Designing a minibinder for ribosomal RNA large subunit methyltransferase H

The target, from Actinomycetota, has this sequence: MRVSIICVGRLTREYQGVWRHYERLLRPYLSLEVFEVPESPLALGEDQARAKEGAALLGLFRKGAFAVAVDPRGTEYSSEAWSAFLAGKKVDGQSSFQFVLGGASGLDSRVLEAAHTRWSLSSLTFPHQMARCIVLEQLYRGLRIERGEPYHH

The starting binder is: MEKELSADEIYDLATIQNDGSEIYYMFVGIFADENGIRLTEKELRELAEEVKREAEENGVDPFEFLRRKYR

The two are predicted to dock like this:
């Protein structure tokens, strides 16, 4: 299973620490790549920043990868449902996933339209660096569920 | 007297949380380790709950909150 994280900007030192912890835990289970596009200046305003970042993110989409846009407008999953969703895609032959996260201004509509599905981590808006770390935590939790618990009928 | 936790013990406690709070234990653990702060299990749970509440209710970045709290 191959996972690419396509995101905006760099993590601060503290978030890098959290990220490395989950990256290490995930290493036995998947191949992880990270692609960071430049964060747009606040002076551009939200609409222009979102559009510029969105164009850069779209340029990193790969044919054959299942693209998941991480956005509050997406579908919320319980940890069990999330694990089942990923397992179902793998059974259907999907081995490559891309998770796309916006910066402080969120994801451009073109990114949302290009993604195969949309995933909401919560109905609440999280800081974008925090959201990136939550994606890894949720991937790890889903793998734990797949290995540790039987599916209910 | 309650025992102060090592970094590994904090990570172990985080991994047994099944209610979506695991990441907040990790935020607190990373911050405490980097700043030489020692926490008991009770202090860890209370702080993680506080960080979670501030992030989810008020949109406050966990590390910004912790830096303000511990100066």
């Amino acid at each position: 299973m191959r996972v690419s994280i396509i995101c905006v900007g760099r993590l601060t030192r503290e978030y890098q620490g959290v990220w490395r912890h989950y990256e290490r835990l995930l290493r036995p289970y998947l191949s992880l790549e990270v692609f960071e596009v430049p964060e747009s200046p606040l002076a551009l305003g939200e609409d222009q920043a979102r559009a510029k970042e969105g164009a850069a993110l779209l340029g990193l989409f790969r044919k054959g990868a299942f693209a998941v846009a991480v956005d509050p407008r997406g579908t919320e999953y319980s940890s069990e449902a999330w694990s089942a969703f990923l397992a179902g895609k793998k059974v259907d032959g999907q081995s490559s996933f891309q998770f796309v996260l916006g910066g402080a201004s969120g994801l451009d509509s073109r990114v949302l339209e290009a993604a195969h599905t949309r995933w909401s981590l919560s109905s609440l808006t999280f800081p974008h660096q925090m959201a990136r770390c939550i994606v890894l935590e949720q991937l790890y939790r889903g793998l734990r569920i797949e290995r540790g618990e039987p599916y209910h009928h | 007297m309650e025992k102060e936790l090592s970094a590994d013990e904090i990570y172990d406690l985080a991994t047994i949380q099944n209610d979506g709070s695991e990441i907040y234990y990790m935020f607190v653990g990373i911050f405490a380790d980097e700043n030489g702060i020692r926490l008991t299990e009770k202090e860890l749970r209370e702080l993680a709950e506080e960080v979670k509440r501030e992030a989810e209710e008020n949109g406050v970045d966990p590390f910004e909150f912790l830096r303000r709290k511990y100066r």

Every structure and outcome here is computed, and none has been confirmed by experiment.

How would you characterise the effect of G20V+E34D+P62H+F63M? In the binder, Gly20 has no steady contact, Glu34 sits near the target's like-charged Glu14, Pro62 touches target Met130, and Phe63 rests on target Glu14, Tyr15 and Val18. Predicted binding suffers greatly, and no reliable complex emerges. No single mutation can be blamed, so the starting sequence remains the working design.

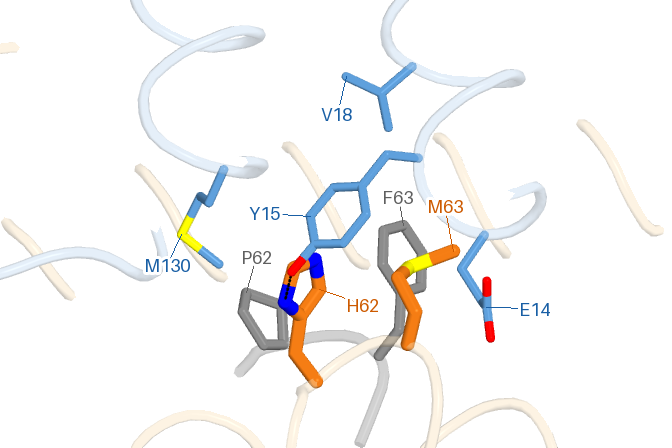
F63M and P62H near target Glu14, Tyr15, Val18 and Met130, with old side chains gray, new ones orange and target residues blue. Here and below, any dashes link polar atoms that lie close in one sampled model; a bond that most other predictions lack is treated as absent in the text.

Would you expect E34Q alone, removing that charge beside target Glu14, to destabilise the complex? No, predicted stability stays about the same. The glutamine packs against target Arg13 and hydrogen-bonds to its backbone, while binder Ala55 leaves target Met130. These changes may offset each other, and the mutation is not kept.

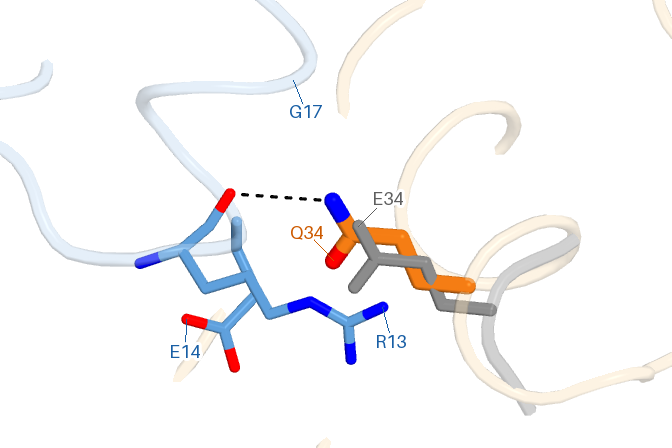
E34Q beside target Arg13, Glu14 and Gly17.

Would I30K be preferred, given that binder Ile30 lies against target Gly17 and Val18? No, the working design is predicted to bind better. Lysine reaches the same residues, but binder Phe63 loses target Val18. A long, charged side chain probably suits this nonpolar patch poorly.

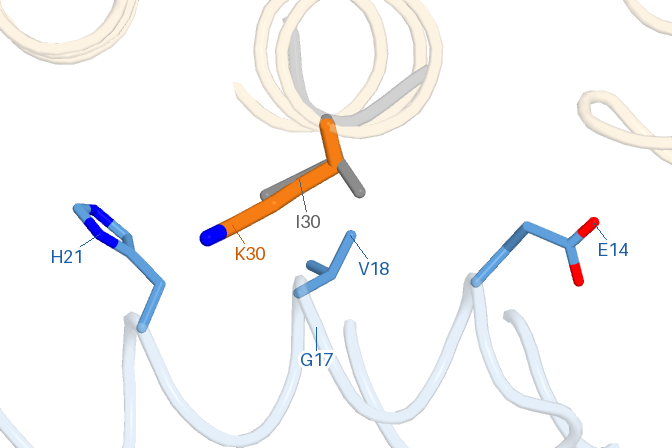
I30K with target Glu14, Gly17, Val18 and His21.

How does Y11N+F63V alter recognition? Binder Tyr11 leans on target His21, and binder Phe63 covers target Glu14, Tyr15 and Val18. Predicted recognition worsens sharply, with no trustworthy docking. Removing two aromatic rings plausibly costs too much packing, though their shares cannot be separated.

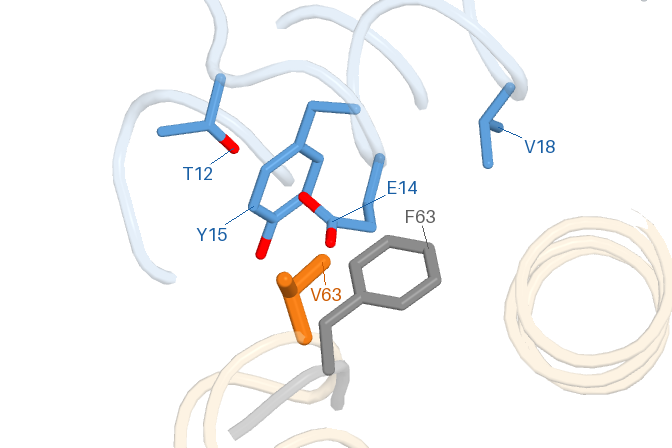
F63V with target Glu14, Tyr15 and Val18.

What effect should F27Y+I30L+E56G+D61Y have? On the target, the binder's Phe27 touches Tyr15, Val18 and Met130, its Ile30 touches Gly17 and Val18, its Glu56 touches Leu124 and Phe126, and its Asp61 hydrogen-bonds to Tyr15. Predicted binding suffers badly. The binder cannot be placed with confidence, leaving the cause unresolved.

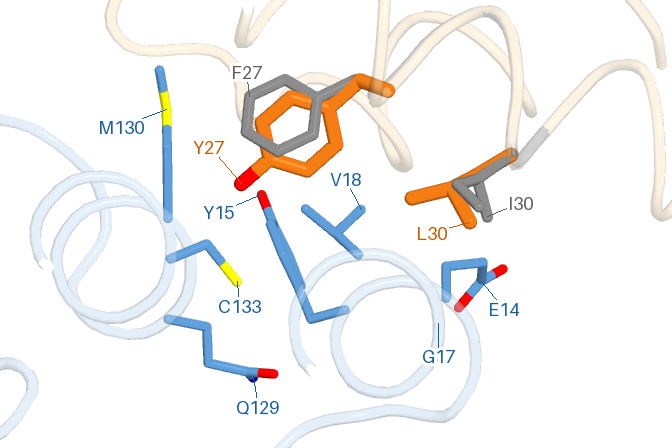
I30L and F27Y, overlaid on the working design's pose, near target Tyr15, Gly17, Val18 and Met130.

Would M26E+F27W+I30V+E34D destabilise the complex? Binder Met26 packs against target His21 and Tyr22, while binder Phe27, Ile30 and Glu34 continue along the same target helix toward Glu14. Yes, severe destabilisation is predicted, without a dependable binding mode. A buried charge or an oversized ring could be responsible, but neither is tested alone.

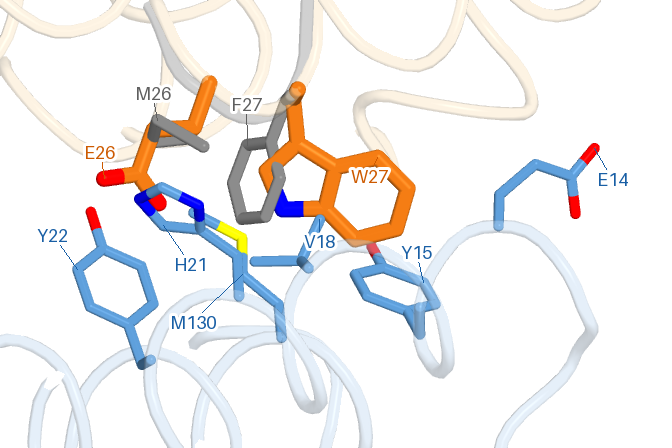
F27W and M26E, overlaid on the working design's pose, near target Tyr15, Val18, His21, Tyr22 and Met130.

Would you choose Y24F+E56D over the working design? Binder Tyr24 touches target Met130, and binder Glu56 lies across target Leu124 and Phe126 in a loop. The prediction favors the working design. The new phenylalanine keeps Met130, but the shorter aspartate reaches only Leu124. Lost reach may matter, as may the missing tyrosine hydroxyl.

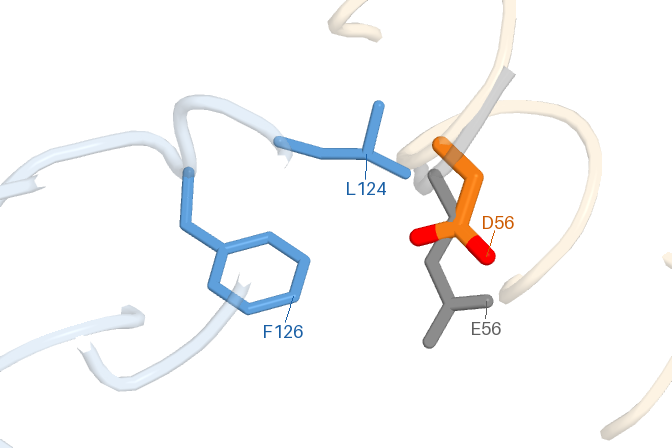
E56D beside target Leu124 and Phe126.

How does Q17E+E22M+I30L+P62L change recognition? Binder Gln17 makes a backbone hydrogen bond with target Arg141. Binder Glu22, though close to the target's acidic Glu137, forms a salt bridge with Arg141 and a hydrogen bond with target Tyr22. Binder Ile30 touches target Gly17 and Val18, and binder Pro62 touches target Met130.

Recognition is predicted to worsen, and the binder shifts. The backbone bond survives, but methionine forfeits both of the glutamate's polar bonds. Binder Leu30 now meets target Tyr15, Val18 and Met130, while binder Leu62 has no steady partner. The lost salt bridge is one plausible cause among several.

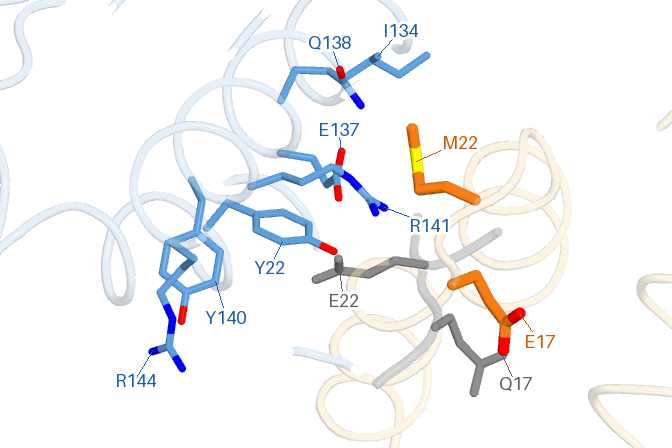
E22M and Q17E near target Tyr22, Glu137 and Arg141.

How would you describe the effect of I30V+E34Q, which alters the binder residue on target Gly17 and Val18 and the one near target Glu14? Predicted binding improves, and this becomes the working design. Valine keeps both contacts, glutamine again bonds to the backbone of target Arg13, and binder Asp61 gains target Pro127, although some packing is lost elsewhere. Since E34Q alone was neutral, the smaller valine appears to matter, at least in this pairing, perhaps by fitting the helices together more comfortably.

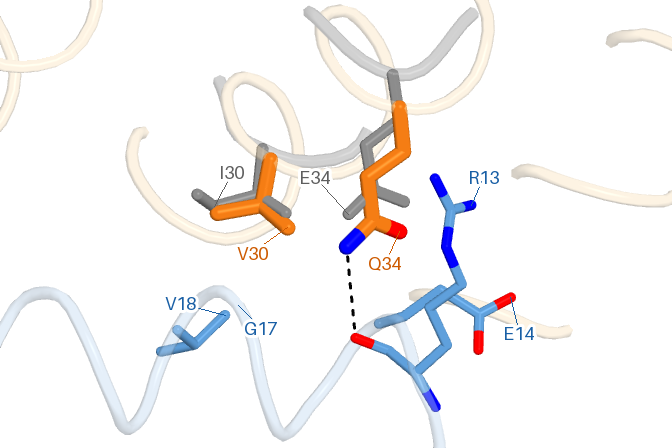
I30V and E34Q along target Arg13, Glu14, Gly17 and Val18.

Should M26H+V30I destabilise the complex? Binder Met26 sits on target His21 and Tyr22, and binder Val30 on target Gly17 and Val18. Yes, a large loss of stability is predicted. Histidine keeps its neighbours and even hydrogen-bonds to Tyr22, but isoleucine touches only Gly17, and binder Glu56 loses target Leu124. The added bond apparently cannot make up for a poorer fit.

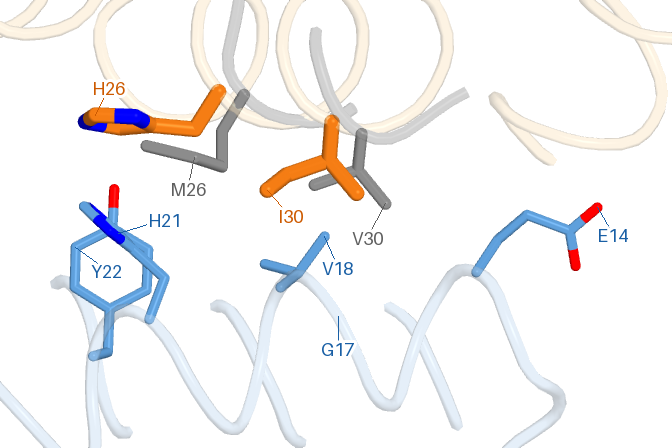
M26H and V30I facing target Gly17, Val18, His21 and Tyr22.

Would N18M be preferred, given that binder Asn18 lies in a loop without a steady target contact? No, neither design is predicted to bind better, so asparagine stays. Methionine reaches target Tyr151 and His152, but packing against this possibly mobile chain end seems to add little.

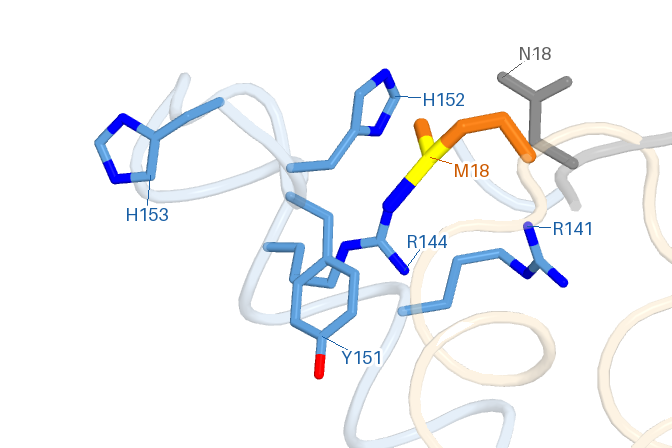
N18M near target Tyr151, His152 and His153.

What does F63L do to recognition, replacing the binder ring that spans target Glu14, Tyr15 and Val18? Predicted recognition deteriorates greatly. Leucine holds only Tyr15, the binder moves, and its Ile23 and Gln34 lose packing too. This single mutation suggests that the broad ring steadies the whole interface, consistent with the earlier variants that replaced it.

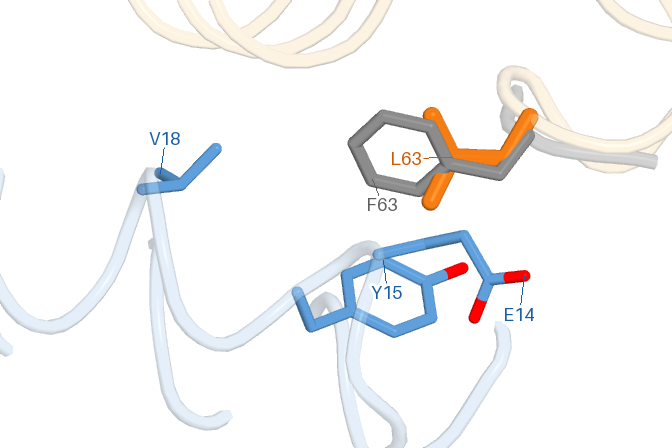
F63L against target Glu14, Tyr15 and Val18.

How would you characterise Y24K+P62A, which replaces two binder residues touching target Met130? Binding is predicted to suffer heavily, and no credible arrangement is found. Methionine favors nonpolar neighbours, so adding a charge while removing proline's ring may spoil its surroundings.

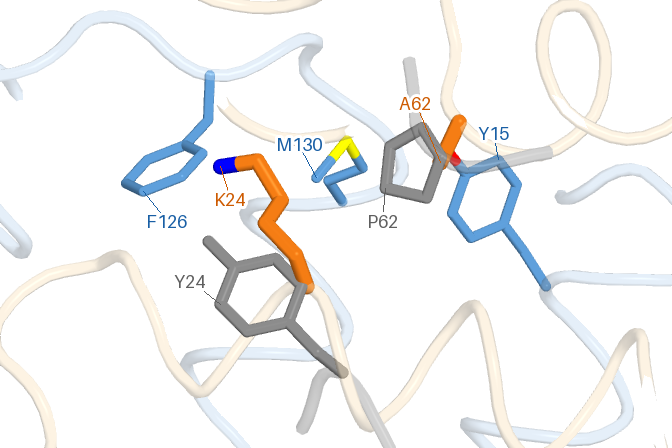
Y24K and P62A around target Tyr15, Phe126 and Met130.

Would M26F, at the binder position facing target His21 and Tyr22, destabilise the complex? Yes, the model predicts strong destabilisation. Phenylalanine keeps both contacts, and some packing is gained elsewhere, although binder Glu56 leaves target Leu124. The contacts hardly explain so large a drop; a rigid ring may be too bulky here, as histidine may have been.

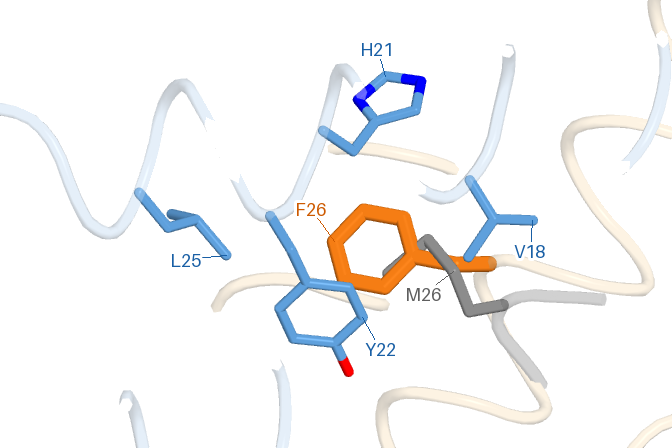
M26F with target Val18, His21, Tyr22 and Leu25.

Would F27T+V30K engage the target better? Binder Phe27 meets target Tyr15, Val18 and Met130, and binder Val30 meets target Gly17 and Val18. No, the working design is far ahead in predicted binding, and the variant finds no convincing position. Lysine at 30 was already unfavourable alone, and threonine may compound this by offering less nonpolar surface.

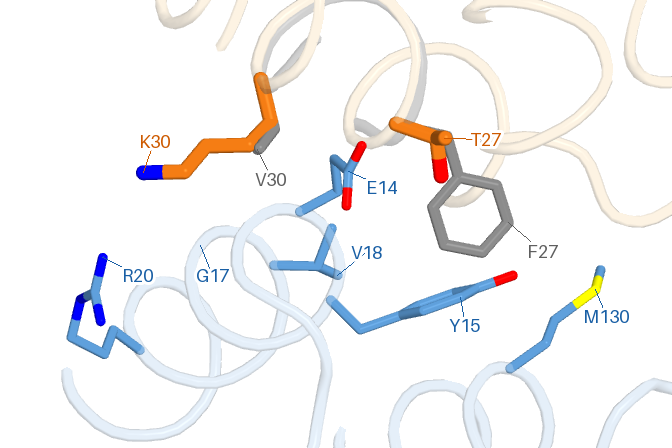
V30K and F27T, overlaid on the working design's pose, near target Tyr15, Gly17, Val18 and Met130.

How does N18I+V30Q+D61I+P62Y affect recognition? In the binder, Asn18 has no steady partner, Val30 touches target Gly17 and Val18, Asp61 bonds to target Tyr15 and touches target Pro127, and Pro62 touches target Met130. Predicted recognition becomes much worse, with no reliable docking. Isoleucine cannot make aspartate's side-chain hydrogen bond, and glutamine brings polarity to a nonpolar patch, but the culprit is uncertain.

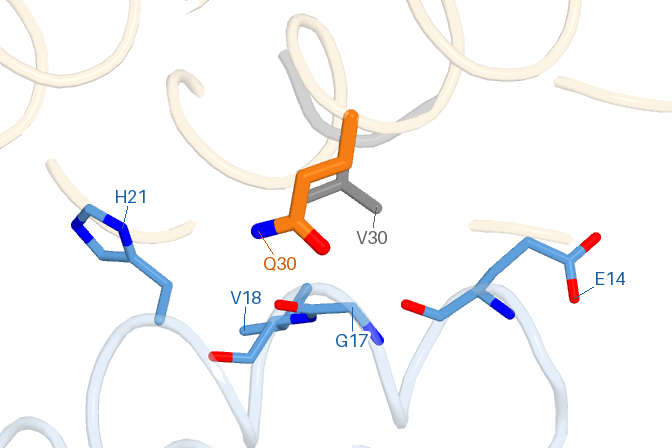
V30Q, overlaid on the working design's pose, near target Gly17, Val18 and His21.

What is the effect of M26V, again changing the binder residue on target His21 and Tyr22? Predicted binding improves, and the variant becomes the working design. Valine retains both contacts and adds target Val18. Taken with the phenylalanine and histidine variants, this suggests that the site suits a compact nonpolar side chain.

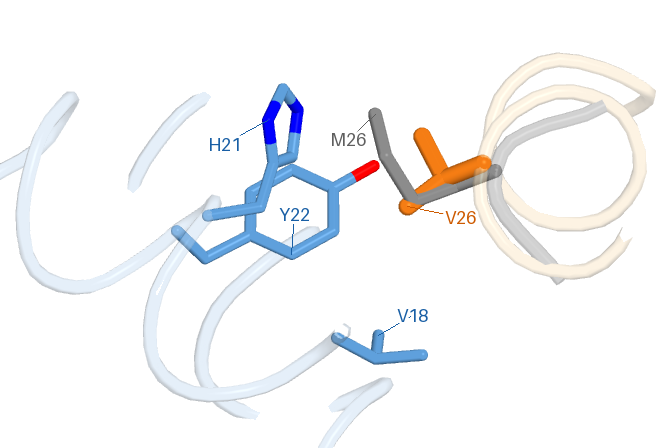
M26V among target Val18, His21 and Tyr22.

Would you expect T15E+D19P+F27M+K42R to destabilise the complex? Binder Thr15 has a backbone hydrogen bond with target Arg144, binder Phe27 touches target Tyr15, Val18 and Met130, and binder Asp19 and Lys42 have no steady target contacts. No, the complex is predicted to be stabilised, and all four mutations are carried forward.

The glutamate keeps the backbone bond and adds packing and a hydrogen bond with target Tyr140. Proline packs against target Arg141, methionine touches only Met130, and arginine remains out of contact. The new interactions may explain the gain, though no mutation can claim it alone. Evidently position 27 need not be aromatic in this setting.

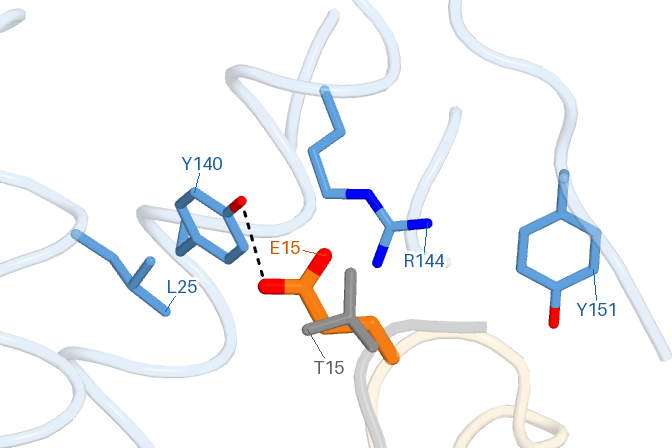
T15E near target Tyr140 and Arg144.

Would R67H be preferred, given that binder Arg67 forms a salt bridge with target Glu14? No, predicted binding is about equal, so arginine stays. Histidine hydrogen-bonds to the same glutamate, which seems an adequate substitute.

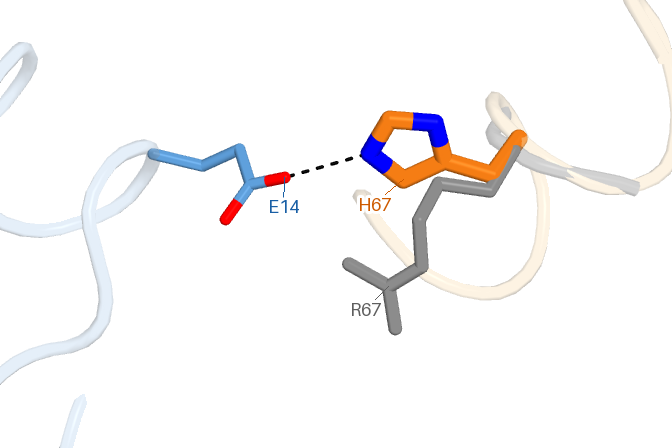
R67H beside target Glu14.

The best design therefore carries T15E+D19P+M26V+F27M+I30V+E34Q+K42R. Its modelled interface is confident, and its predicted binding is far better than at the start.

Its sequence is: MEKELSADEIYDLAEIQNPGSEIYYVMVGVFADQNGIRLTERELRELAEEVKREAEENGVDPFEFLRRKYR

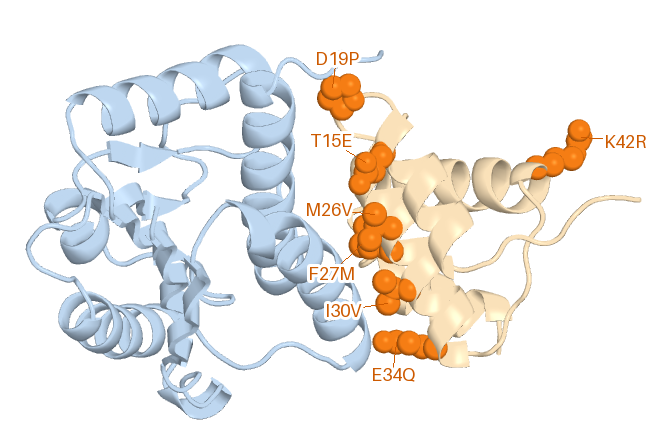
The whole final complex, with the target pale blue, the binder pale orange and side chains that differ from the start as orange spheres.

What, then, does this target want? The predictions favor small nonpolar side chains, specifically valines, at binder positions 26 and 30, against the target helix bearing Gly17, Val18, His21 and Tyr22. They also favor a broad aromatic ring at binder position 63, over target Glu14, Tyr15 and Val18. Less directly, they support surrounding target Met130 with the nonpolar surfaces of binder Tyr24, Met27 and Pro62.

The favored design adds polar partners around this core, though most were never tested singly. Binder Glu22 pairs with target Tyr22 and Arg141, binder Glu15 with target Tyr140, binder Asp61 with target Tyr15, and binder Gln34 with the backbone of target Arg13. At binder position 67, either arginine or histidine serves target Glu14.

The predictions argue against a ring at binder position 26, lysine at 30 and a smaller side chain at 63. They also caution against trusting an extra contact for its own sake, since several variants gain one without any improvement in predicted binding.